Q: What are the target and the starting binder?

A: The target is a pyrimidine reductase family protein from a Geodermatophilaceae bacterium: MRQLFPPPTGLLDDDGLDRAYGDEPADFLRINFVASADGASTLDGHAGGLGSPTDQQVLRLLRDRSDGILVGAGTARAESYRPLRDDPARSRARTGRGLARVPPLILVSRRLAIDPGEPIIANAVARTVIVTCAGSDRGRREALAAVTPVIVAGEDIVDLAAARSALAERGLRRLVCEGGPTLFSTALAAGIVDELCLTVSPMLTGPGAARIVDGHLQIDPVRLALRHLLEDDGYLFLRYAVDEGRP

The starting binder is a 68-residue minibinder: MIELEDLMERLEKGFDREALEEWARQPEGGPALRAVLAKYDREEISEDKALYRAQKILQEVERARRAS

Co-folded model of the target and the binder:
Amino acid sequence: MRQLFPPPTGLLDDDGLDRAYGDEPADFLRINFVASADGASTLDGHAGGLGSPTDQQVLRLLRDRSDGILVGAGTARAESYRPLRDDPARSRARTGRGLARVPPLILVSRRLAIDPGEPIIANAVARTVIVTCAGSDRGRREALAAVTPVIVAGEDIVDLAAARSALAERGLRRLVCEGGPTLFSTALAAGIVDELCLTVSPMLTGPGAARIVDGHLQIDPVRLALRHLLEDDGYLFLRYAVDEGRP
Amino acid sequence: MIELEDLMERLEKGFDREALEEWARQPEGGPALRAVLAKYDREEISEDKALYRAQKILQEVERARRAS
């Protein structure tokens, strides 16, 4: 990994890469996405087709710095999310920073089409948290609540601002959101996104894939301030702060 | 012996200590890879960091082969 901005420029070691994503506030929501050079969020239906070993390392680094991992349940299923393990070296580094040994997954789902027996729930070392709304199926909420924490926020749609407050009360204050595009759209509309970490894959995929912000919500443009630009093997790693002066 | 391309493809599926140990006998990247595995075995680095460092070493081996 090479830092191109800010100065000093040059190669980063592991500690330098970790510091490049540092200085997060105590209450903080960052988004991590990969896109092709022509703006596709997937290749053949998967974000993994756009990534690299270095993109995966940044993903893991952002998780390691976070209290919890926020993701849409549909995206977790499509990208074949697995339960996080208690890795001794990672867990020691996290506890040294005042974090829990393993960050929980936080699954956002309006419909709760989630099997309580799924490995990402049943085999989770850190209990998975479910975020839904009051309009979700009550029987499904009760079945999930029997085995893992369930947060109800909003009525017919998930109220992400209320959900973030409820998560903070559980000590889940620094969050990395891994998408998908609809969840990112909802978070932007709620005005709760602090930072975008964007990987630009050095490929053109053509039309048909969703953009990283997608869905039916109307969203006013949001200005971004560049915090850093890193490069590895033609991949660009951008850290954007959301502009605090936005209307 | 495992081929470089086959090893790199296997590592896309996750950390594979046995496959990496087999490659570590090669002169091309072998010493660097042994150092990574030793740190992993001592719990000085996570499995994810070991995987990442191994993949970068093998990419450098691949580039060196294409340049010769």

Q: Where is the site?

A: It includes the target's helical residues Pro53, Gln56, Gln57, Arg60 and Arg90, and its loop residues Ser80, Arg82, Arg85 and Asp87. All structures and binding effects here are computed, not measured. Mutations are always in the binder, and the parent sequence is the best design so far.

Q: The starting binder has no reliable placement, so its contacts are unknown. Should I expect phenylalanine in place of Tyr52, glutamate in place of Lys56 and glutamine in place of Arg63 to boost binding?

A: No, expect a decline. This mutant, altered along helix 4, has no reliable placement either, so contacts offer no explanation.

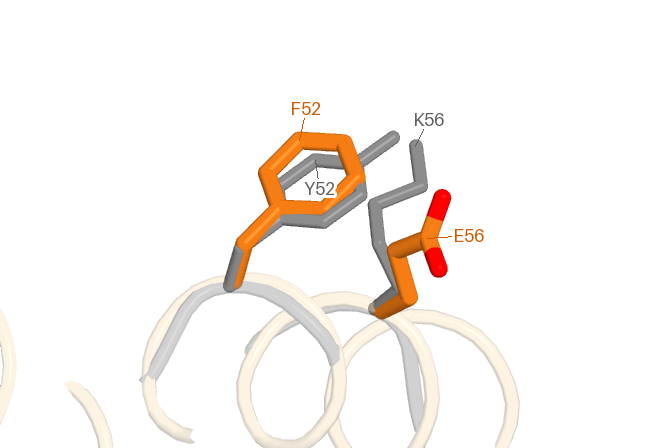
Phenylalanine in place of Tyr52 and glutamate in place of Lys56, with old side chains gray, new ones orange and no target residue (blue elsewhere) near enough to draw. Only one of the repeated predictions is pictured each time, with dashes for its possible hydrogen bonds; the text follows the consensus of the predictions, so the two can differ.

Q: With lysine in place of Tyr52 and glutamate in place of Gln59, both in helix 4, does the mutant bind more tightly than the parent sequence?

A: No, less tightly, by prediction. Its position on the target remains uncertain.

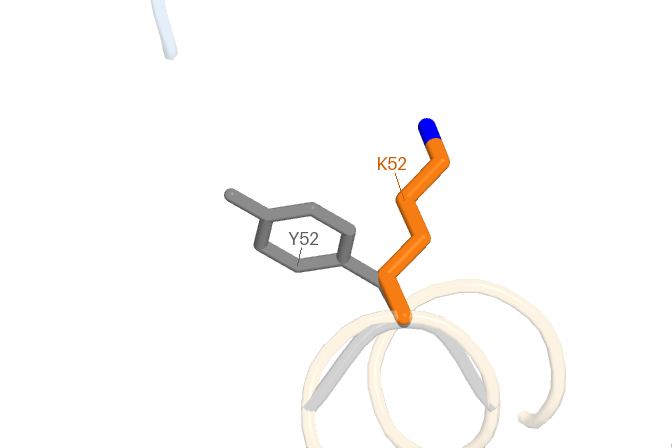
Lysine in place of Tyr52, with no target residue near enough to draw.

Q: Does leucine in place of Arg10 in helix 1, with glycine in place of Glu43 in a loop, lose or gain affinity?

A: It loses predicted affinity, again without a dependable binding mode to explain why.

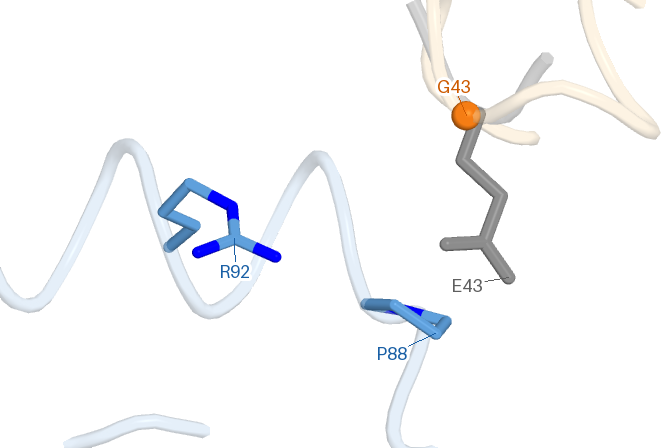
Glycine in place of Glu43, with target Pro88 and Arg92.

Q: Take aspartate in place of loop residue Glu44 and, in helix 4, glutamine in place of Glu47 and tyrosine in place of Arg53. This mutant and the parent sequence bind about equally: true or false?

A: False; it is predicted to bind worse. Its contacts are also unresolved, so the parent sequence stays.

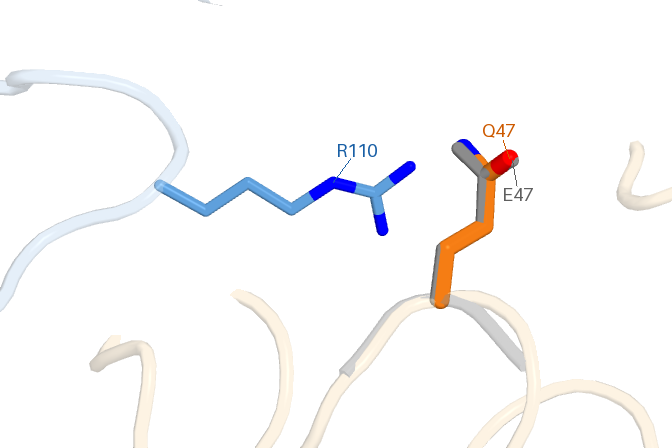
Glutamine in place of Glu47, with target Arg110.

Q: Would asparagine in place of Glu12 in helix 1, with aspartate in place of Glu47, bind less well?

A: No, it is predicted to bind better and becomes the parent sequence. A credible interface appears. Asp47 forms salt bridges with target Arg85 and Arg90 and a backbone hydrogen bond with target Asp87, despite their like charges. Asn12 grazes target Gln56. The shorter acid may position its charge better between the arginines, though either mutation could be responsible.

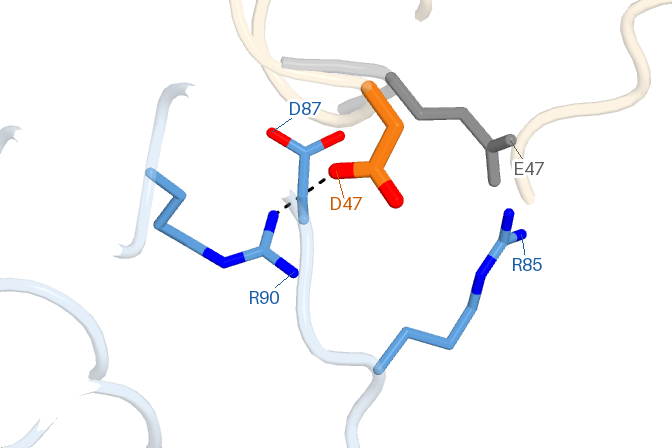
Aspartate in place of Glu47, with target Arg85, Asp87 and Arg90.

Q: Binder Tyr52 rests on target Pro53, Thr54 and Gln57, and binder Gln55 on that proline. With isoleucine in place of Tyr52 and methionine in place of Gln55, is the mutant going to bind worse?

A: No, better in the model, and both carry forward. Ile52 packs against target Gln56 and Gln57, and Met55 against target Pro53 and Gln56. Binder Asp48, Leu51 and Lys56 now reach target Arg90, Arg60 and Gln57 respectively, while salt bridges to target Asp14 and Asp232 disappear. These nonpolar side chains probably let helix 4 settle into a better fit.

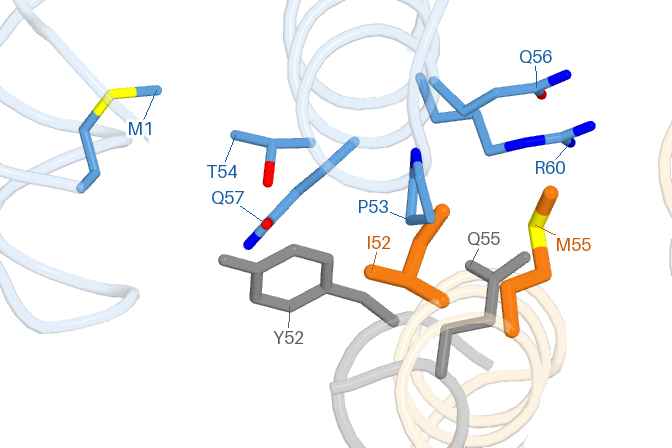
Isoleucine in place of Tyr52 and methionine in place of Gln55, with target Pro53, Thr54, Gln56, Gln57 and Arg60.

Q: In the binder's loops, Lys13 brushes target Ser80 and Arg82, and Gln26 has no lasting contact. Should I expect arginine in place of Lys13 and glycine in place of Gln26 to boost binding?

A: No, expect essentially no change. Arg13 brushes the same residues and Gly26 adds no contact, so neither is kept.

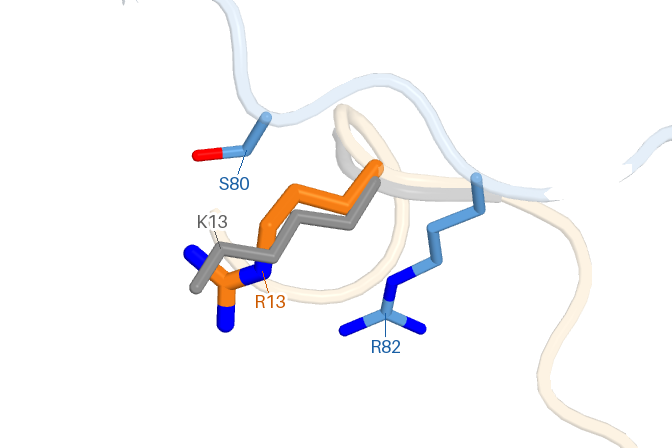
Arginine in place of Lys13, with target Ser80 and Arg82.

Q: Binder Phe15 grazes target Arg82 and Arg85, binder Ser46 lies against target Arg90, and Ile52 meets the target's glutamines. With tryptophan in place of Phe15, lysine in place of Ser46 and lysine in place of Ile52, is binding tighter?

A: No, it is predicted to be far weaker, with no reliable placement. The lysines may be repelled by this arginine-rich surface, or tryptophan may be too bulky.

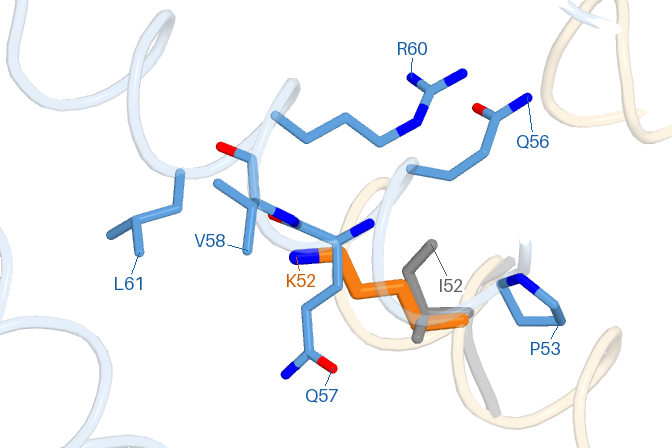
Lysine in place of Ile52, overlaid on the parent complex, with target Gln56, Gln57 and Arg60.

Q: Lys13 still skims the target's loop, and Ile52 its helix. Does asparagine in place of Lys13, with phenylalanine in place of Ile52, lose or gain affinity?

A: It loses a great deal of predicted affinity. Asn13 only grazes target Arg82. Phe52 sits on target Pro53, Thr54 and Gln57, as tyrosine did. The earlier salt bridges return, while binder Asp48, Leu51 and Met55 lose packing against target Arg90, Arg60 and Gln56. An aromatic ring seems to restore the old fit, though Asn13 may also contribute.

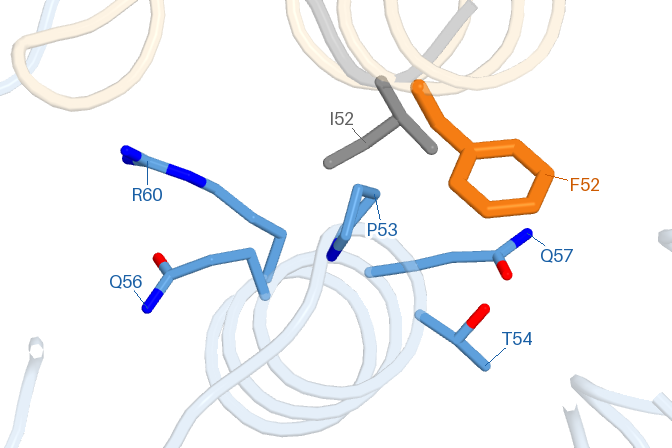
Phenylalanine in place of Ile52, with target Pro53, Thr54, Gln56 and Gln57.

Q: Lys13 and Phe15 touch the target lightly, and Lys39 in helix 3 has no steady partner. Arginine in place of Lys13, tyrosine in place of Phe15 and alanine in place of Lys39 leave binding about equal: true or false?

A: False; predicted binding improves, and all are kept. Arg13 packs against target Ser80 and Arg82, with a backbone hydrogen bond to the latter. Tyr15 lies against target Arg85, and Ala39 has no partner. Binder Asp16 gains a salt bridge to target Arg82, and binder Tyr40 a hydrogen bond to target Asp87. Since Arg13 brought no gain earlier, Tyr15 may be what draws the loop in, as aromatic rings pair well with arginine, but no mutant isolates it.

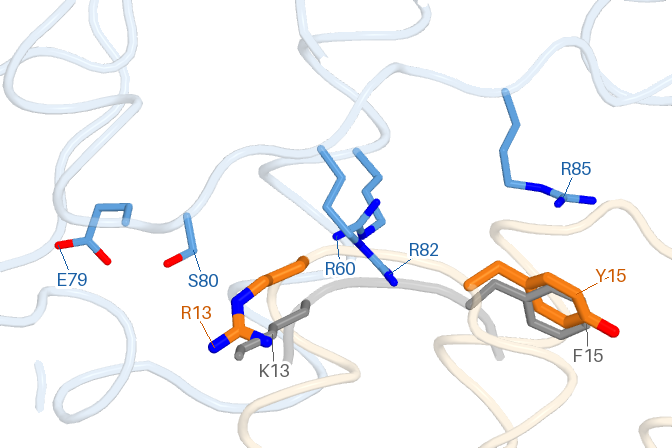
Arginine in place of Lys13 and tyrosine in place of Phe15, with target Ser80, Arg82 and Arg85.

Q: Tyr15 rests on target Arg85, and Met55 on target Pro53 and Gln56. Would leucine in place of Tyr15, with glutamate in place of Met55, bind less well?

A: Yes, far less well by prediction, and the placement becomes uncertain. Losing the ring or putting a charge against proline could each explain it.

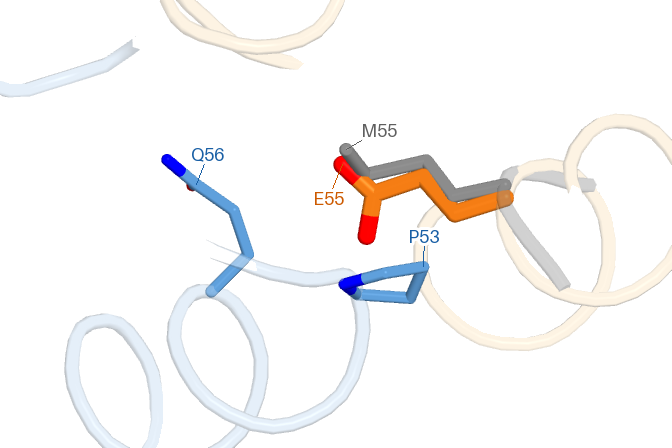
Glutamate in place of Met55, overlaid on the parent complex, with target Pro53 and Gln56.

Q: Asp47 bridges target Arg85 and Arg90, and binder Gln59 touches target Pro53. With arginine in place of Asp47 and tryptophan in place of Gln59, is the mutant going to bind worse?

A: Yes, much worse in the model, with no dependable binding mode. Reversing the charge probably turns attraction into repulsion, and tryptophan may add crowding.

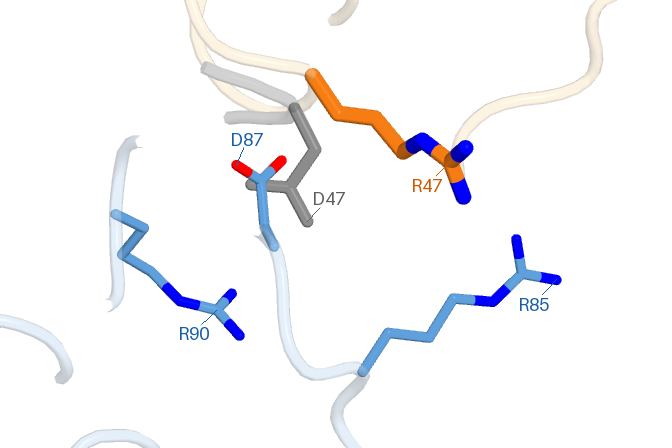
Arginine in place of Asp47, with target Arg85, Asp87 and Arg90.

Q: Asn12 skims target Gly48, Gln56 and Arg60, while Tyr40 in helix 3 hydrogen-bonds to target Arg85 and Asp87. Should I expect glutamate in place of Asn12 and lysine in place of Tyr40 to boost binding?

A: No, expect a steep decline. Glu12 grazes only target Gly48. Lys40 forms a salt bridge with target Asp87, but binder Arg13, Tyr15 and Asp16 lose contacts with target Arg82 and Arg85, and binder Asp48 nears the like-charged target Asp64. The new bridge apparently cannot offset the loosened loop.

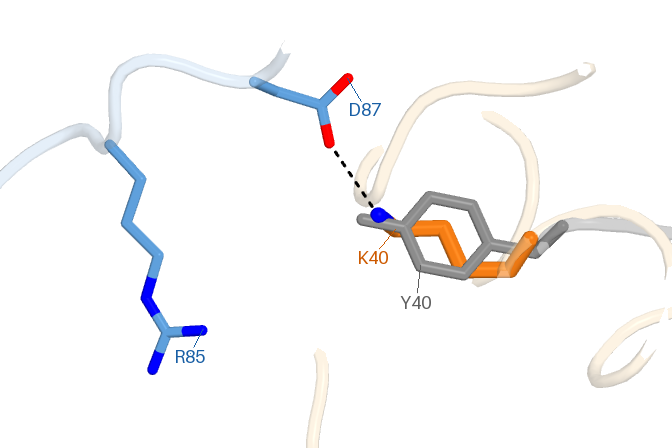
Lysine in place of Tyr40, with target Arg85 and Asp87.

Q: Binder Glu43 forms a salt bridge with target Arg92, while Ala35 in helix 3 and Glu62 in helix 4 lack steady contacts. With glutamate in place of Ala35, glycine in place of Glu43 and arginine in place of Glu62, is binding tighter?

A: Yes, it is predicted to be tighter, and this becomes the parent sequence. None of the new residues touches the target steadily and the bridge is gone, so contacts don't explain the gain. Gly43 also appeared in an earlier mutant that fared worse, so it is no general remedy.

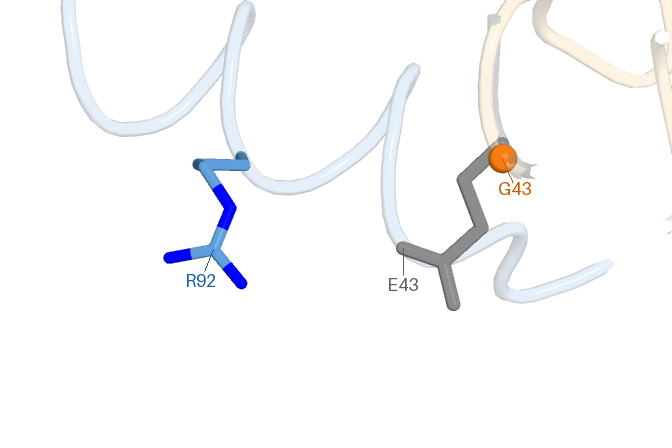
Glycine in place of Glu43, with target Arg92.

Q: Arg13 lies against target Ser80 and Arg82, and Met55 against target Pro53 and Gln56. Does leucine in place of Arg13, with asparagine in place of Met55, lose or gain affinity?

A: Predicted affinity falls sharply, and the placement is again unreliable. Both side chains become shorter, which may strip packing from both the target's loop and its helix.

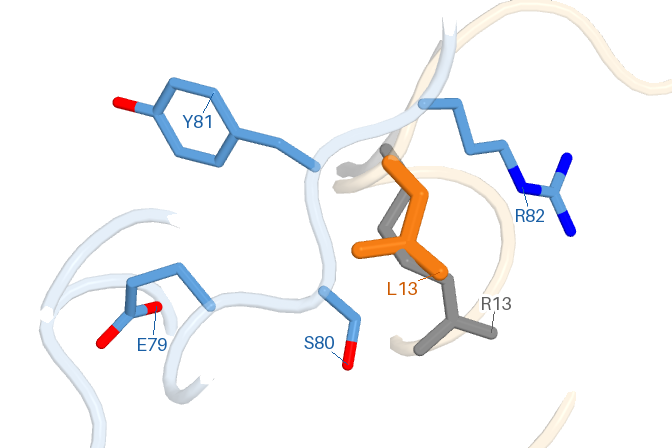
Leucine in place of Arg13, with target Glu79, Ser80, Tyr81 and Arg82.

Q: Which design is best overall?

A: The mutant that added Glu35, Gly43 and Arg62, predicted to bind far better than the start, with a confidently modelled interface: MIELEDLMERLNRGYDREALEEWARQPEGGPALREVLAAYDRGEISDDKALIRAMKILQEVRRARRAS

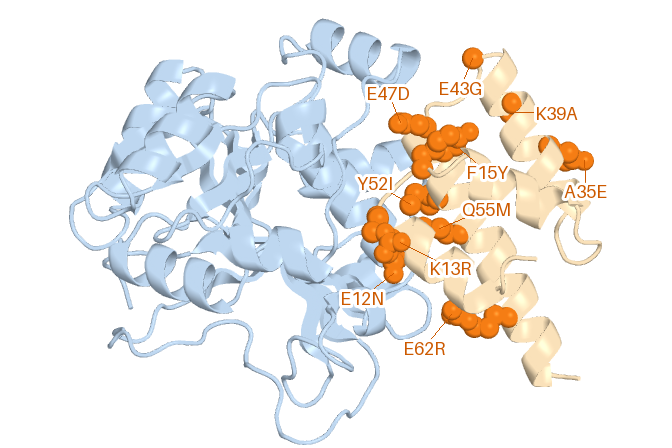
The final complex, with the target pale blue, the binder pale orange and side chains that differ from the start as orange spheres.

Q: What does this target want from a binder?

A: The predictions favor acids facing its arginines: binder Asp47 against Arg85 and Arg90, Asp48 against Arg60 and Arg90, and Asp16 against Arg82. Along the target's helix, they favor nonaromatic, nonpolar side chains: binder Leu51 on Arg60, Ile52 on Gln56 and Gln57, and Met55 on Pro53 and Gln56. At its loop, they favor binder Arg13 beside Ser80 and Arg82, Tyr15 on Arg85, and Tyr40 hydrogen-bonding to Arg85 and Asp87.

They disfavor positive charges at binder positions 40, 46, 47 and 52, an aromatic ring at 52, polar replacements for Met55, and leucine at 13 or 15. Each of these came with other mutations, so its individual cost is an inference.